# Mutations in a minibinder against TssJ

The target is the type VI secretion system lipoprotein TssJ from a Myxococcales bacterium.

Target sequence: MSRIASFGRPLLLLLATLASACGSGPTQLRVTLESERGANDDSPIPVTILVIYEDSVFDELSRLSASEWFEQAEQRKRDNPEGASFDAITREILPGQRIKEQSIELAGRQADGLVFAGYTAPGRHRARFNPAKRILVVLGVDDLTVVDLAEEE

Starting binder sequence: SEEERARLIKKAILKQFRFDLDNGLIPSFTVKASTKNKAYRDPEFQKEYRELAAKYGYSVEFV

Folding the sequences together gives this model.
Amino acid sequence: MSRIASFGRPLLLLLATLASACGSGPTQLRVTLESERGANDDSPIPVTILVIYEDSVFDELSRLSASEWFEQAEQRKRDNPEGASFDAITREILPGQRIKEQSIELAGRQADGLVFAGYTAPGRHRARFNPAKRILVVLGVDDLTVVDLAEEE
Amino acid sequence: SEEERARLIKKAILKQFRFDLDNGLIPSFTVKASTKNKAYRDPEFQKEYRELAAKYGYSVEFV
Repeated sequence: MSRIASFGRPLLLLLATLASACGSGPTQLRVTLESERGANDDSPIPVTILVIYEDSVFDELSRLSASEWFEQAEQRKRDNPEGASFDAITREILPGQRIKEQSIELAGRQADGLVFAGYTAPGRHRARFNPAKRILVVLGVDDLTVVDLAEEE
Repeated sequence: SEEERARLIKKAILKQFRFDLDNGLIPSFTVKASTKNKAYRDPEFQKEYRELAAKYGYSVEFV
């Protein structure tokens, strides 16, 4: 009698543990950044990489220009305790600089990505990316491009 | 290779343009090619870019 009940219970706990260990999204983001010589009138370029975990937050942020993002960034970070809605990493990139591939730790949740670059030229200066892929951020003379790289390069 | 890199950049520009068009984030319809990535000065790319815009009812001029 008790043998069958005891044996089944440890098996159920193992299945529950396996289900809990199955993440739905990436745990790291691989990023390379490159800036062209002469970018942004030879001025440093602030770059924010956003990894966004909520669809409504992605929809809202994807409509901003870089100028609007940088104006709102500190307030939005205060309203996002513990990174519940998004992770944000900001770097200052010098014209002509190359930053070799870096790994950014992520929450392991389904996510979307945005990059904002603080160019002085007119433009939205925003690009979408897939956080599950390795990316290359190309900072051109007056705008950025974000390239989704194959998982094997 | 620079050829591979140029190909990937062109693909990424078109993908981002499609995303903006899909979301009603209408970009400028005059593109100043001289100040942008060199991909914007490639006639084949310009054709692809115009064709994508045309699917959404827009025309684009490269200057």

All structures and binding effects described here are model predictions, and experiments might show otherwise.

Trial 1. Leu25Gln+Lys36Arg made the starting design a much poorer predicted binder. In the binder's loops, Leu25 had rested against the target's Arg63 and Arg124, and Lys36 had formed a salt bridge with its Asp142. Glutamine offers less nonpolar surface, while arginine keeps the charge in a different shape. The variant could not be placed reliably, and the starting design remained the working design.

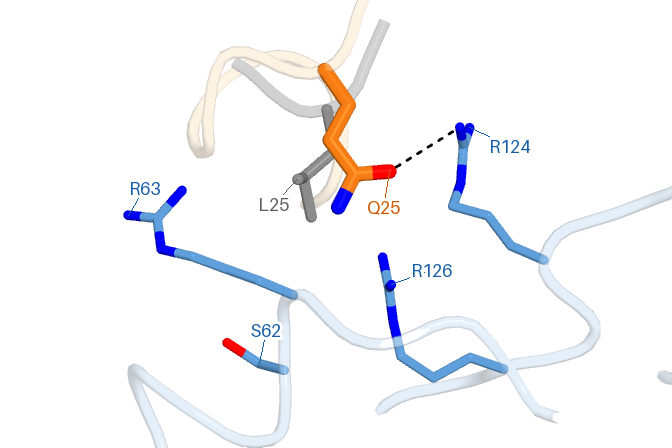
Leu25Gln, with the old side chain in gray, the new one in orange, and target residues Ser62, Arg63, Arg124 and Arg126 in blue. Throughout, dashed lines are the polar contacts of just the one model drawn; the description keeps to bonds found in a majority of the models.

Trial 2. Ile9Val+Asp20Lys gave a far poorer predicted binder, with no dependable binding position. On the binder's first helix, Ile9 had only grazed the target's Thr145 and Val147, whereas Asp20 had paired with its Arg126. Setting a positive lysine opposite that arginine seemed the likelier cause, though this pair of mutations could not establish it.

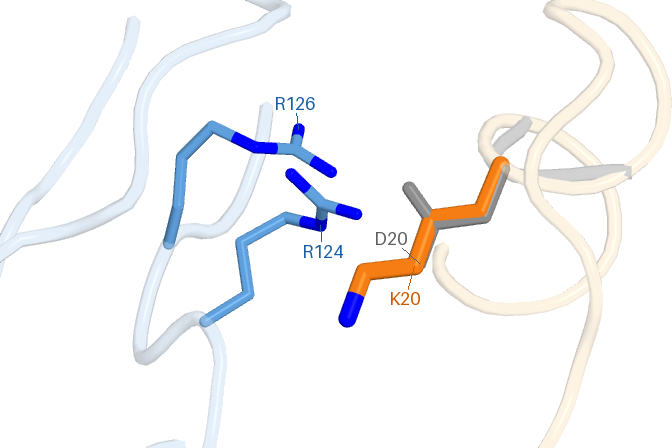
Asp20Lys, overlaid on the earlier design's pose, with target Arg124 and Arg126.

Trial 3. With Leu8Ile+Gln16Met, the design became a much poorer predicted binder. Binder Leu8 had lain at the edge of the site, near the target's Val147 and Leu149. Gln16 had contacted target Ala127 and hydrogen-bonded to the backbone of Arg128. Methionine lacks the amide for that bond, which may explain why no convincing complex emerged.

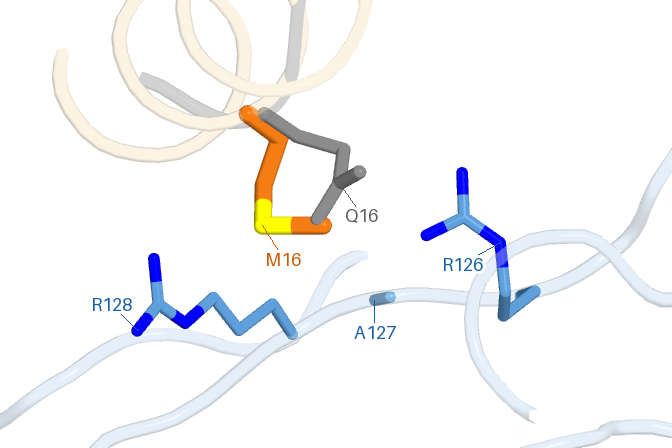
Gln16Met, overlaid on the earlier design's pose, with target Arg126, Ala127 and Arg128.

Trial 4. Phe19Asn alone produced a far poorer predicted binder. The binder's phenyl ring had nestled against the target's Phe58, Ser62 and Arg128, bridging helix and strand. A small, polar asparagine presumably could not cover this surface, and the binder's position became uncertain.

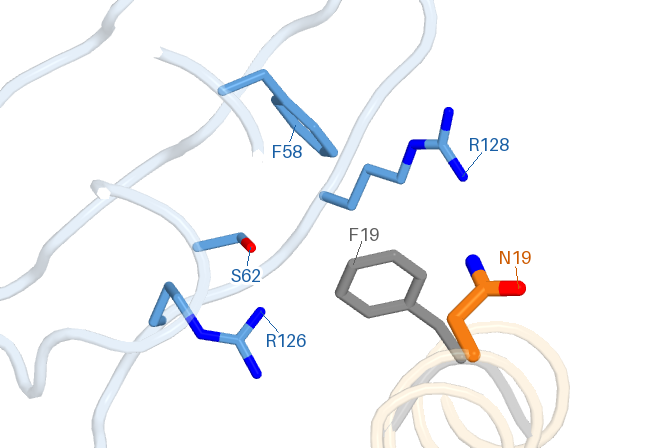
Phe19Asn, overlaid on the earlier design's pose, with target Phe58, Ser62, Arg126 and Arg128.

Trial 5. The Arg5Leu+Ile13Val variant was a much poorer predicted binder and could not be positioned with confidence. Binder Arg5 had formed a salt bridge with Glu34 on a target strand, while Ile13 had just brushed target Thr145. Losing the charge pair plausibly mattered more than trimming a methyl group, but the effects were not separated.

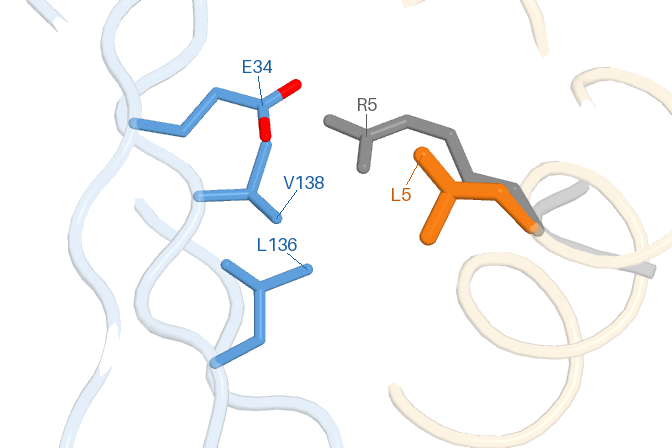
Arg5Leu with target Glu34, Leu136 and Val138.

Trial 6. A far poorer predicted binder resulted from Ile9Tyr+Phe19Leu. Tyrosine added bulk where binder Ile9 had lightly met the target's Thr145 and Val147. Leucine kept position 19 hydrophobic but removed the flat ring that had lain against target Phe58. Either change could have cost the design its well-defined placement.

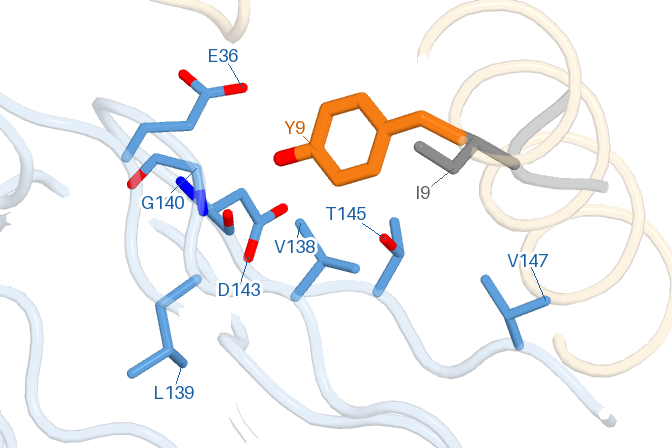
Ile9Tyr with target residues including Val138, Thr145 and Val147.

Trial 7. Asp20Gln+Leu25Ala left the design a much poorer predicted binder, without a trustworthy pose. Neutral glutamine could not reproduce the salt bridge from binder Asp20 to target Arg126, and alanine was probably too short to reach the target's Arg63 and Arg124 as Leu25 had. Neighboring parts of the interface may thus have weakened together.

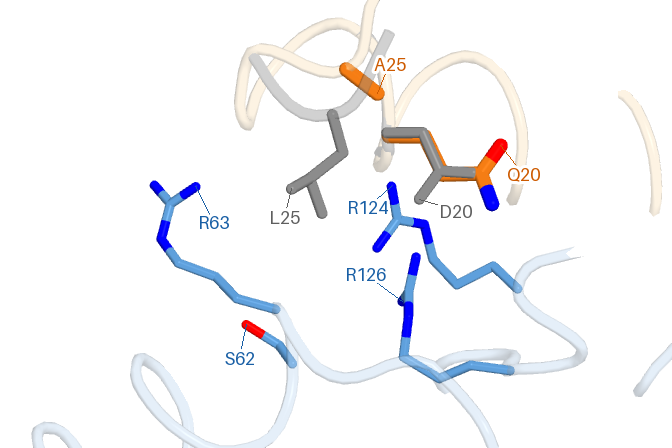
Leu25Ala and Asp20Gln, overlaid on the earlier design's pose, with target Ser62, Arg63, Arg124 and Arg126.

Trial 8. Ile9Asn+Lys15Arg yielded a far poorer predicted binder whose placement was unresolved. Asparagine put a polar group at the binder's slight contact with target Thr145 and Val147. Arginine could in principle have kept the salt bridge from binder Lys15 to target Asp148, so the old contacts did not readily explain so large a decline.

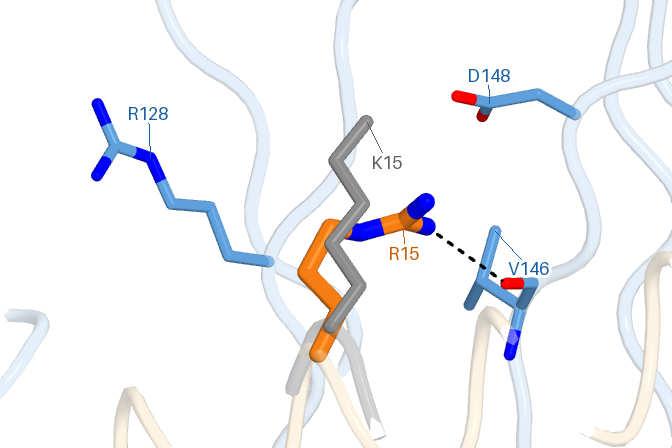
Lys15Arg with target Arg128, Val146 and Asp148.

Trial 9. After Phe19Gln+Asp20Gln, the design was a much poorer predicted binder. These adjacent binder positions had supplied the ring against target Phe58 and the negative charge facing target Arg126. Glutamine provides neither, which probably accounted for the lack of a reliable complex.

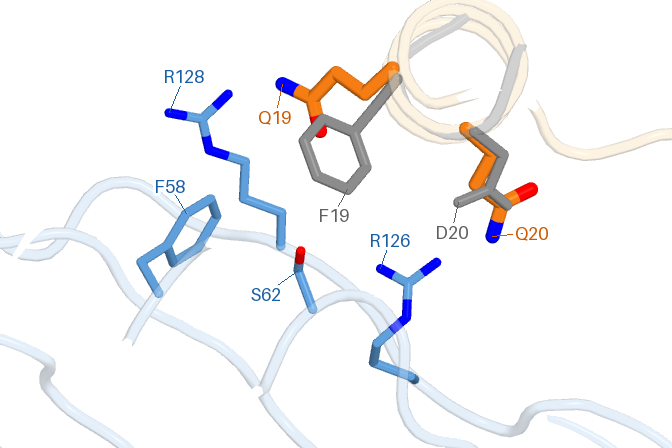
Phe19Gln and Asp20Gln, overlaid on the earlier design's pose, with target Phe58, Ser62, Arg126 and Arg128.

Trial 10. Leu25Phe+Lys36Tyr made a far poorer predicted binder. Binder Phe25 kept the leucine's contacts with the target's Arg63 and Arg124 and also reached Arg126. Tyr36 lay against target Asp142 but could not form the lysine's salt bridge. That was the evident loss, although neither mutation was tested alone.

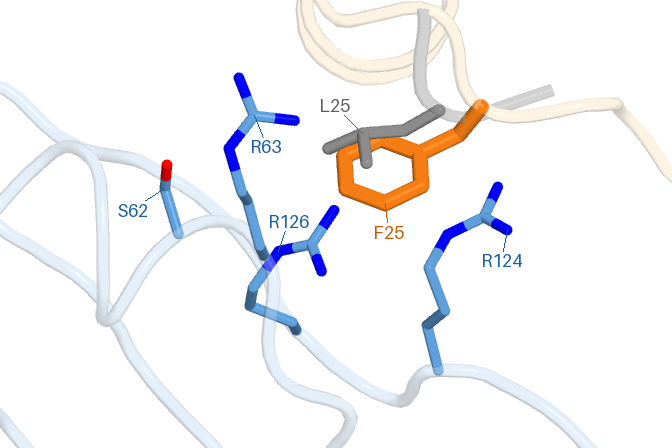
Leu25Phe with target Ser62, Arg63, Arg124 and Arg126.

Trial 11. The design carrying Ala12Met+Asn23Trp was a much poorer predicted binder, with no clear position on the target. Binder Ala12 had sat against target Val147, and the backbone of Asn23 had hydrogen-bonded to target Arg63. Both replacements were considerably larger, and either may have crowded the helix away from the surface.

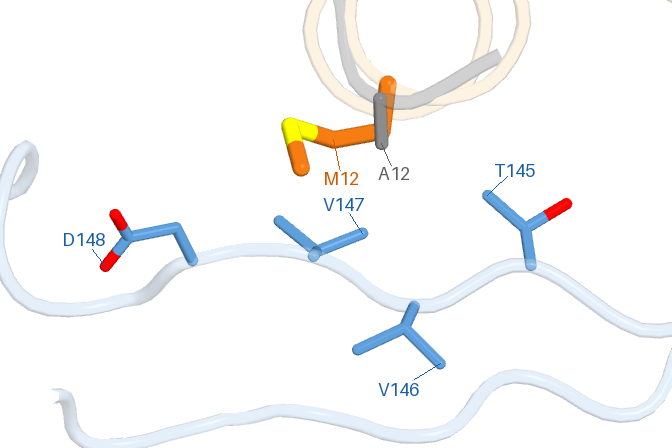
Ala12Met with target Thr145, Val146, Val147 and Asp148.

Trial 12. Ile13Gln+Leu25Phe gave a better predicted binder, which became the working design. Binder Gln13 turned a marginal contact with target Thr145 into packing and a hydrogen bond. Phe25 spread across the target's Arg63, Arg124 and Arg126, whose long side chains and flat guanidinium groups can suit an aromatic ring. Binder Gln16 also shifted, leaving the backbone of target Arg128 to bond with that of Leu144 and Val146 and lie against Thr145. The gain could not be assigned to one mutation, but it suggested that Tyr36 had been the liability in trial 10.

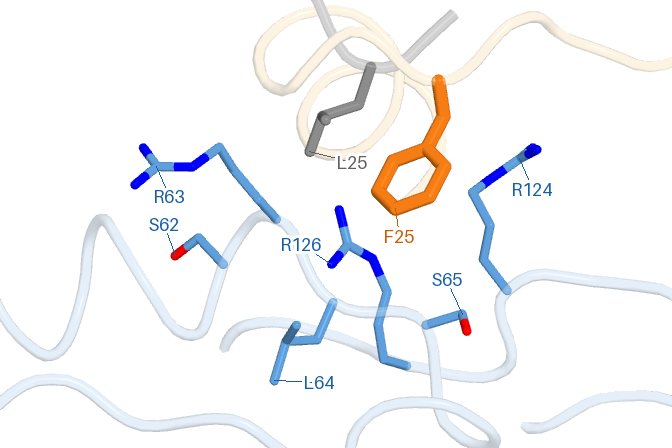
Leu25Phe with target residues including Ser62, Arg63, Arg124 and Arg126.

Trial 13. Phe19Met turned the new working design into a far poorer predicted binder that could not be placed securely. The binder's ring had been surrounded by the target's Phe58, Ser62, Leu114, Arg126 and Arg128. Since flexible, nonpolar methionine did not replace it, the site appeared to need aromatic shape as well as hydrophobicity, consistent with the asparagine, leucine and glutamine variants.

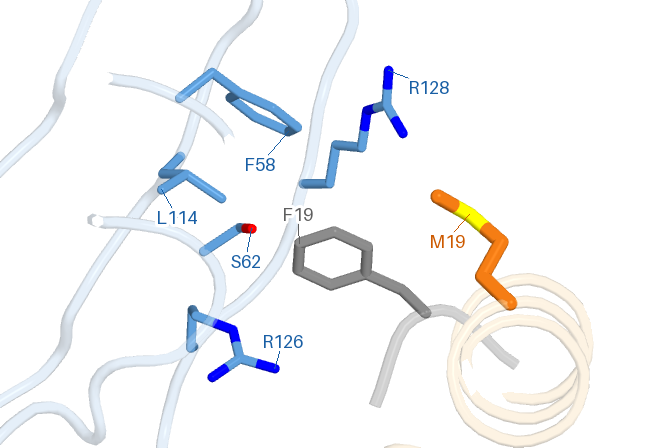
Phe19Met with target Phe58, Ser62, Leu114, Arg126 and Arg128.

Trial 14. A better predicted binder came from Phe29Lys, and the mutation was carried forward. Neither side chain at this binder loop position touched the target consistently, so direct contacts did not explain the gain. Elsewhere, binder Ile9 met target Val138 and Phe25 met target Ser62, while binder Gln16 returned from the target's Leu144, Thr145 and Val146 to the backbone of Arg128. The lysine may have acted indirectly, by changing how the binder settled.

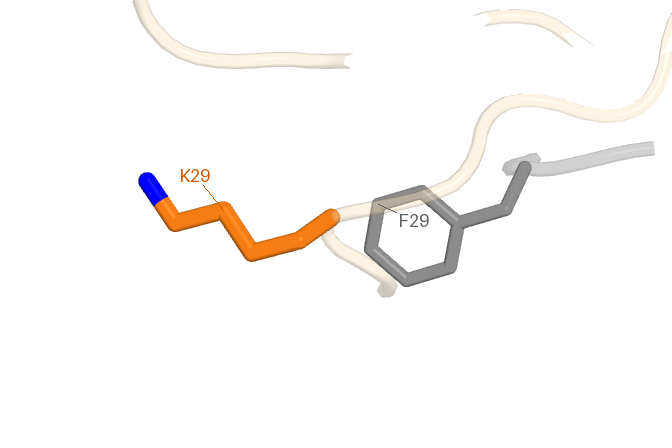
Phe29Lys, with the old binder overlaid on the new pose and no target residue near enough to draw.

Trial 15. Gln13Ile+Gln16Asn produced a better predicted binder and became the working design. Restoring binder Ile13 gave up the hydrogen bond to target Thr145, and Ile9 lost its contact with target Val138. Binder Asn16, however, stayed against target Ala127 and bonded to the backbone of Arg126 as well as Arg128. The shorter amide may have fitted this strand more closely, though it was not tested alone. Gln13 was evidently dispensable in this setting.

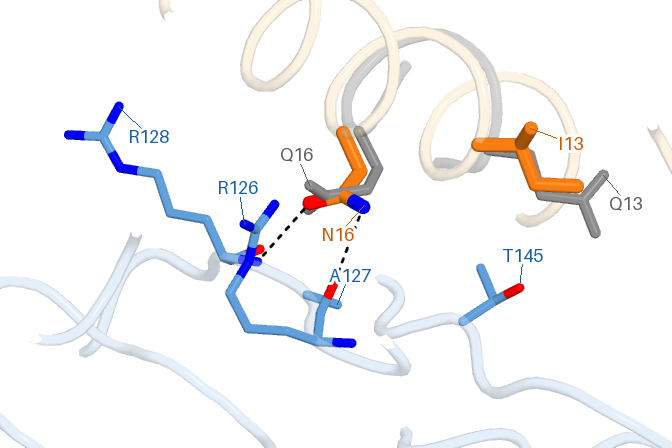
Gln16Asn and Gln13Ile with target Arg126, Ala127, Arg128 and Thr145.

Trial 16. Asp20Lys by itself made the working design a much poorer predicted binder, with no credible pose. It removed the binder's salt bridge to target Arg126 and probably introduced repulsion. This isolated a mutation from trial 2 and, together with the glutamine variants, pointed to a need for negative charge here.

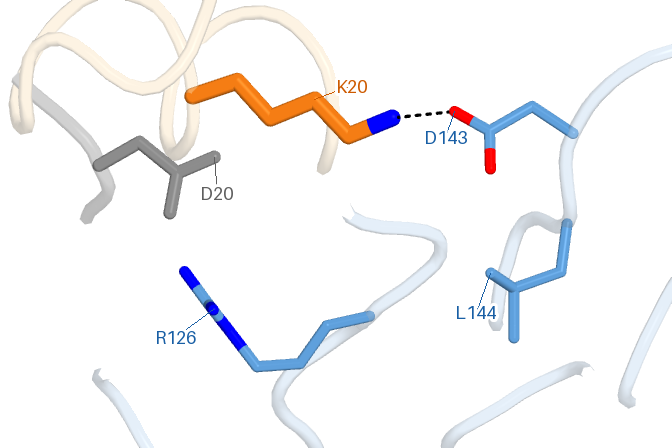
Asp20Lys with target Arg126, Asp143 and Leu144.

Trial 17. Leu8Lys+Ser34Arg gave a predicted binder of about the same standing and was not retained. Binder Lys8 lay more fully against target Val147 than leucine had. Binder Arg34 lost the serine's hydrogen bond to target Asp142 and only skimmed that residue and Pro122. The changes may have offset each other, or both may have mattered little.

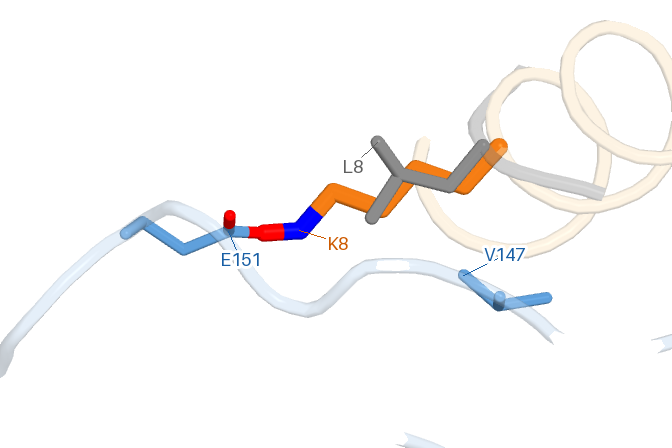
Leu8Lys with target Val147 and Glu151.

The best design was that of trial 15, which differed from the start by Gln16Asn+Leu25Phe+Phe29Lys. It was a far better predicted binder than the starting design, and its interface was modelled with confidence.

Final binder sequence: SEEERARLIKKAILKNFRFDLDNGFIPSKTVKASTKNKAYRDPEFQKEYRELAAKYGYSVEFV

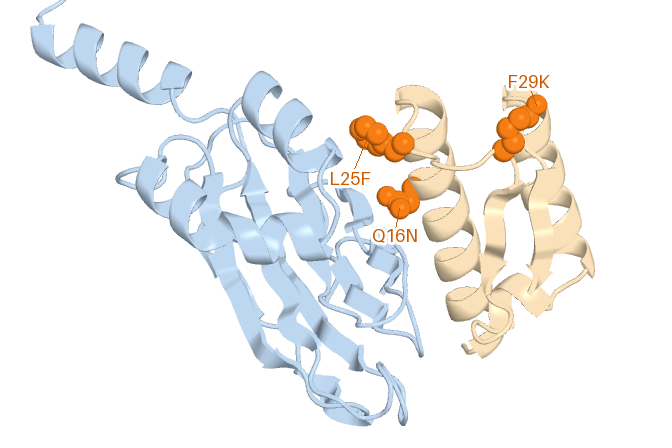
The final complex, with the target in pale blue, the binder in pale orange, and side chains that differ from the start as orange spheres.

For this target, the predictions favored a binder helix with phenylalanine at position 19, against the target's Phe58, Ser62, Arg126 and Arg128, and aspartate at 20, paired with target Arg126. Single mutations supported these most directly. They also favored an amide at binder position 16, with asparagine bonding to the backbone of the target strand, and phenylalanine at 25, against the target's Ser62, Arg63 and Arg124, although both came in paired mutations. Away from the interface, lysine was preferred to phenylalanine at binder position 29.

With less direct evidence, the predictions favored keeping binder Arg5 and Lys15 opposite target Glu34 and Asp148, and a small Ala12 against target Val147. Binder Lys36 also seemed worth keeping, though it finally lay against target Val141 while binder Ser34 bonded to target Asp142. The clearest things to avoid were a nonaromatic side chain at binder position 19 and a positive charge at 20. Methionine at 16, a small or polar residue at 25, tyrosine at 36 and added bulk at 12 or 23 were also suspect, but were only tested alongside other mutations.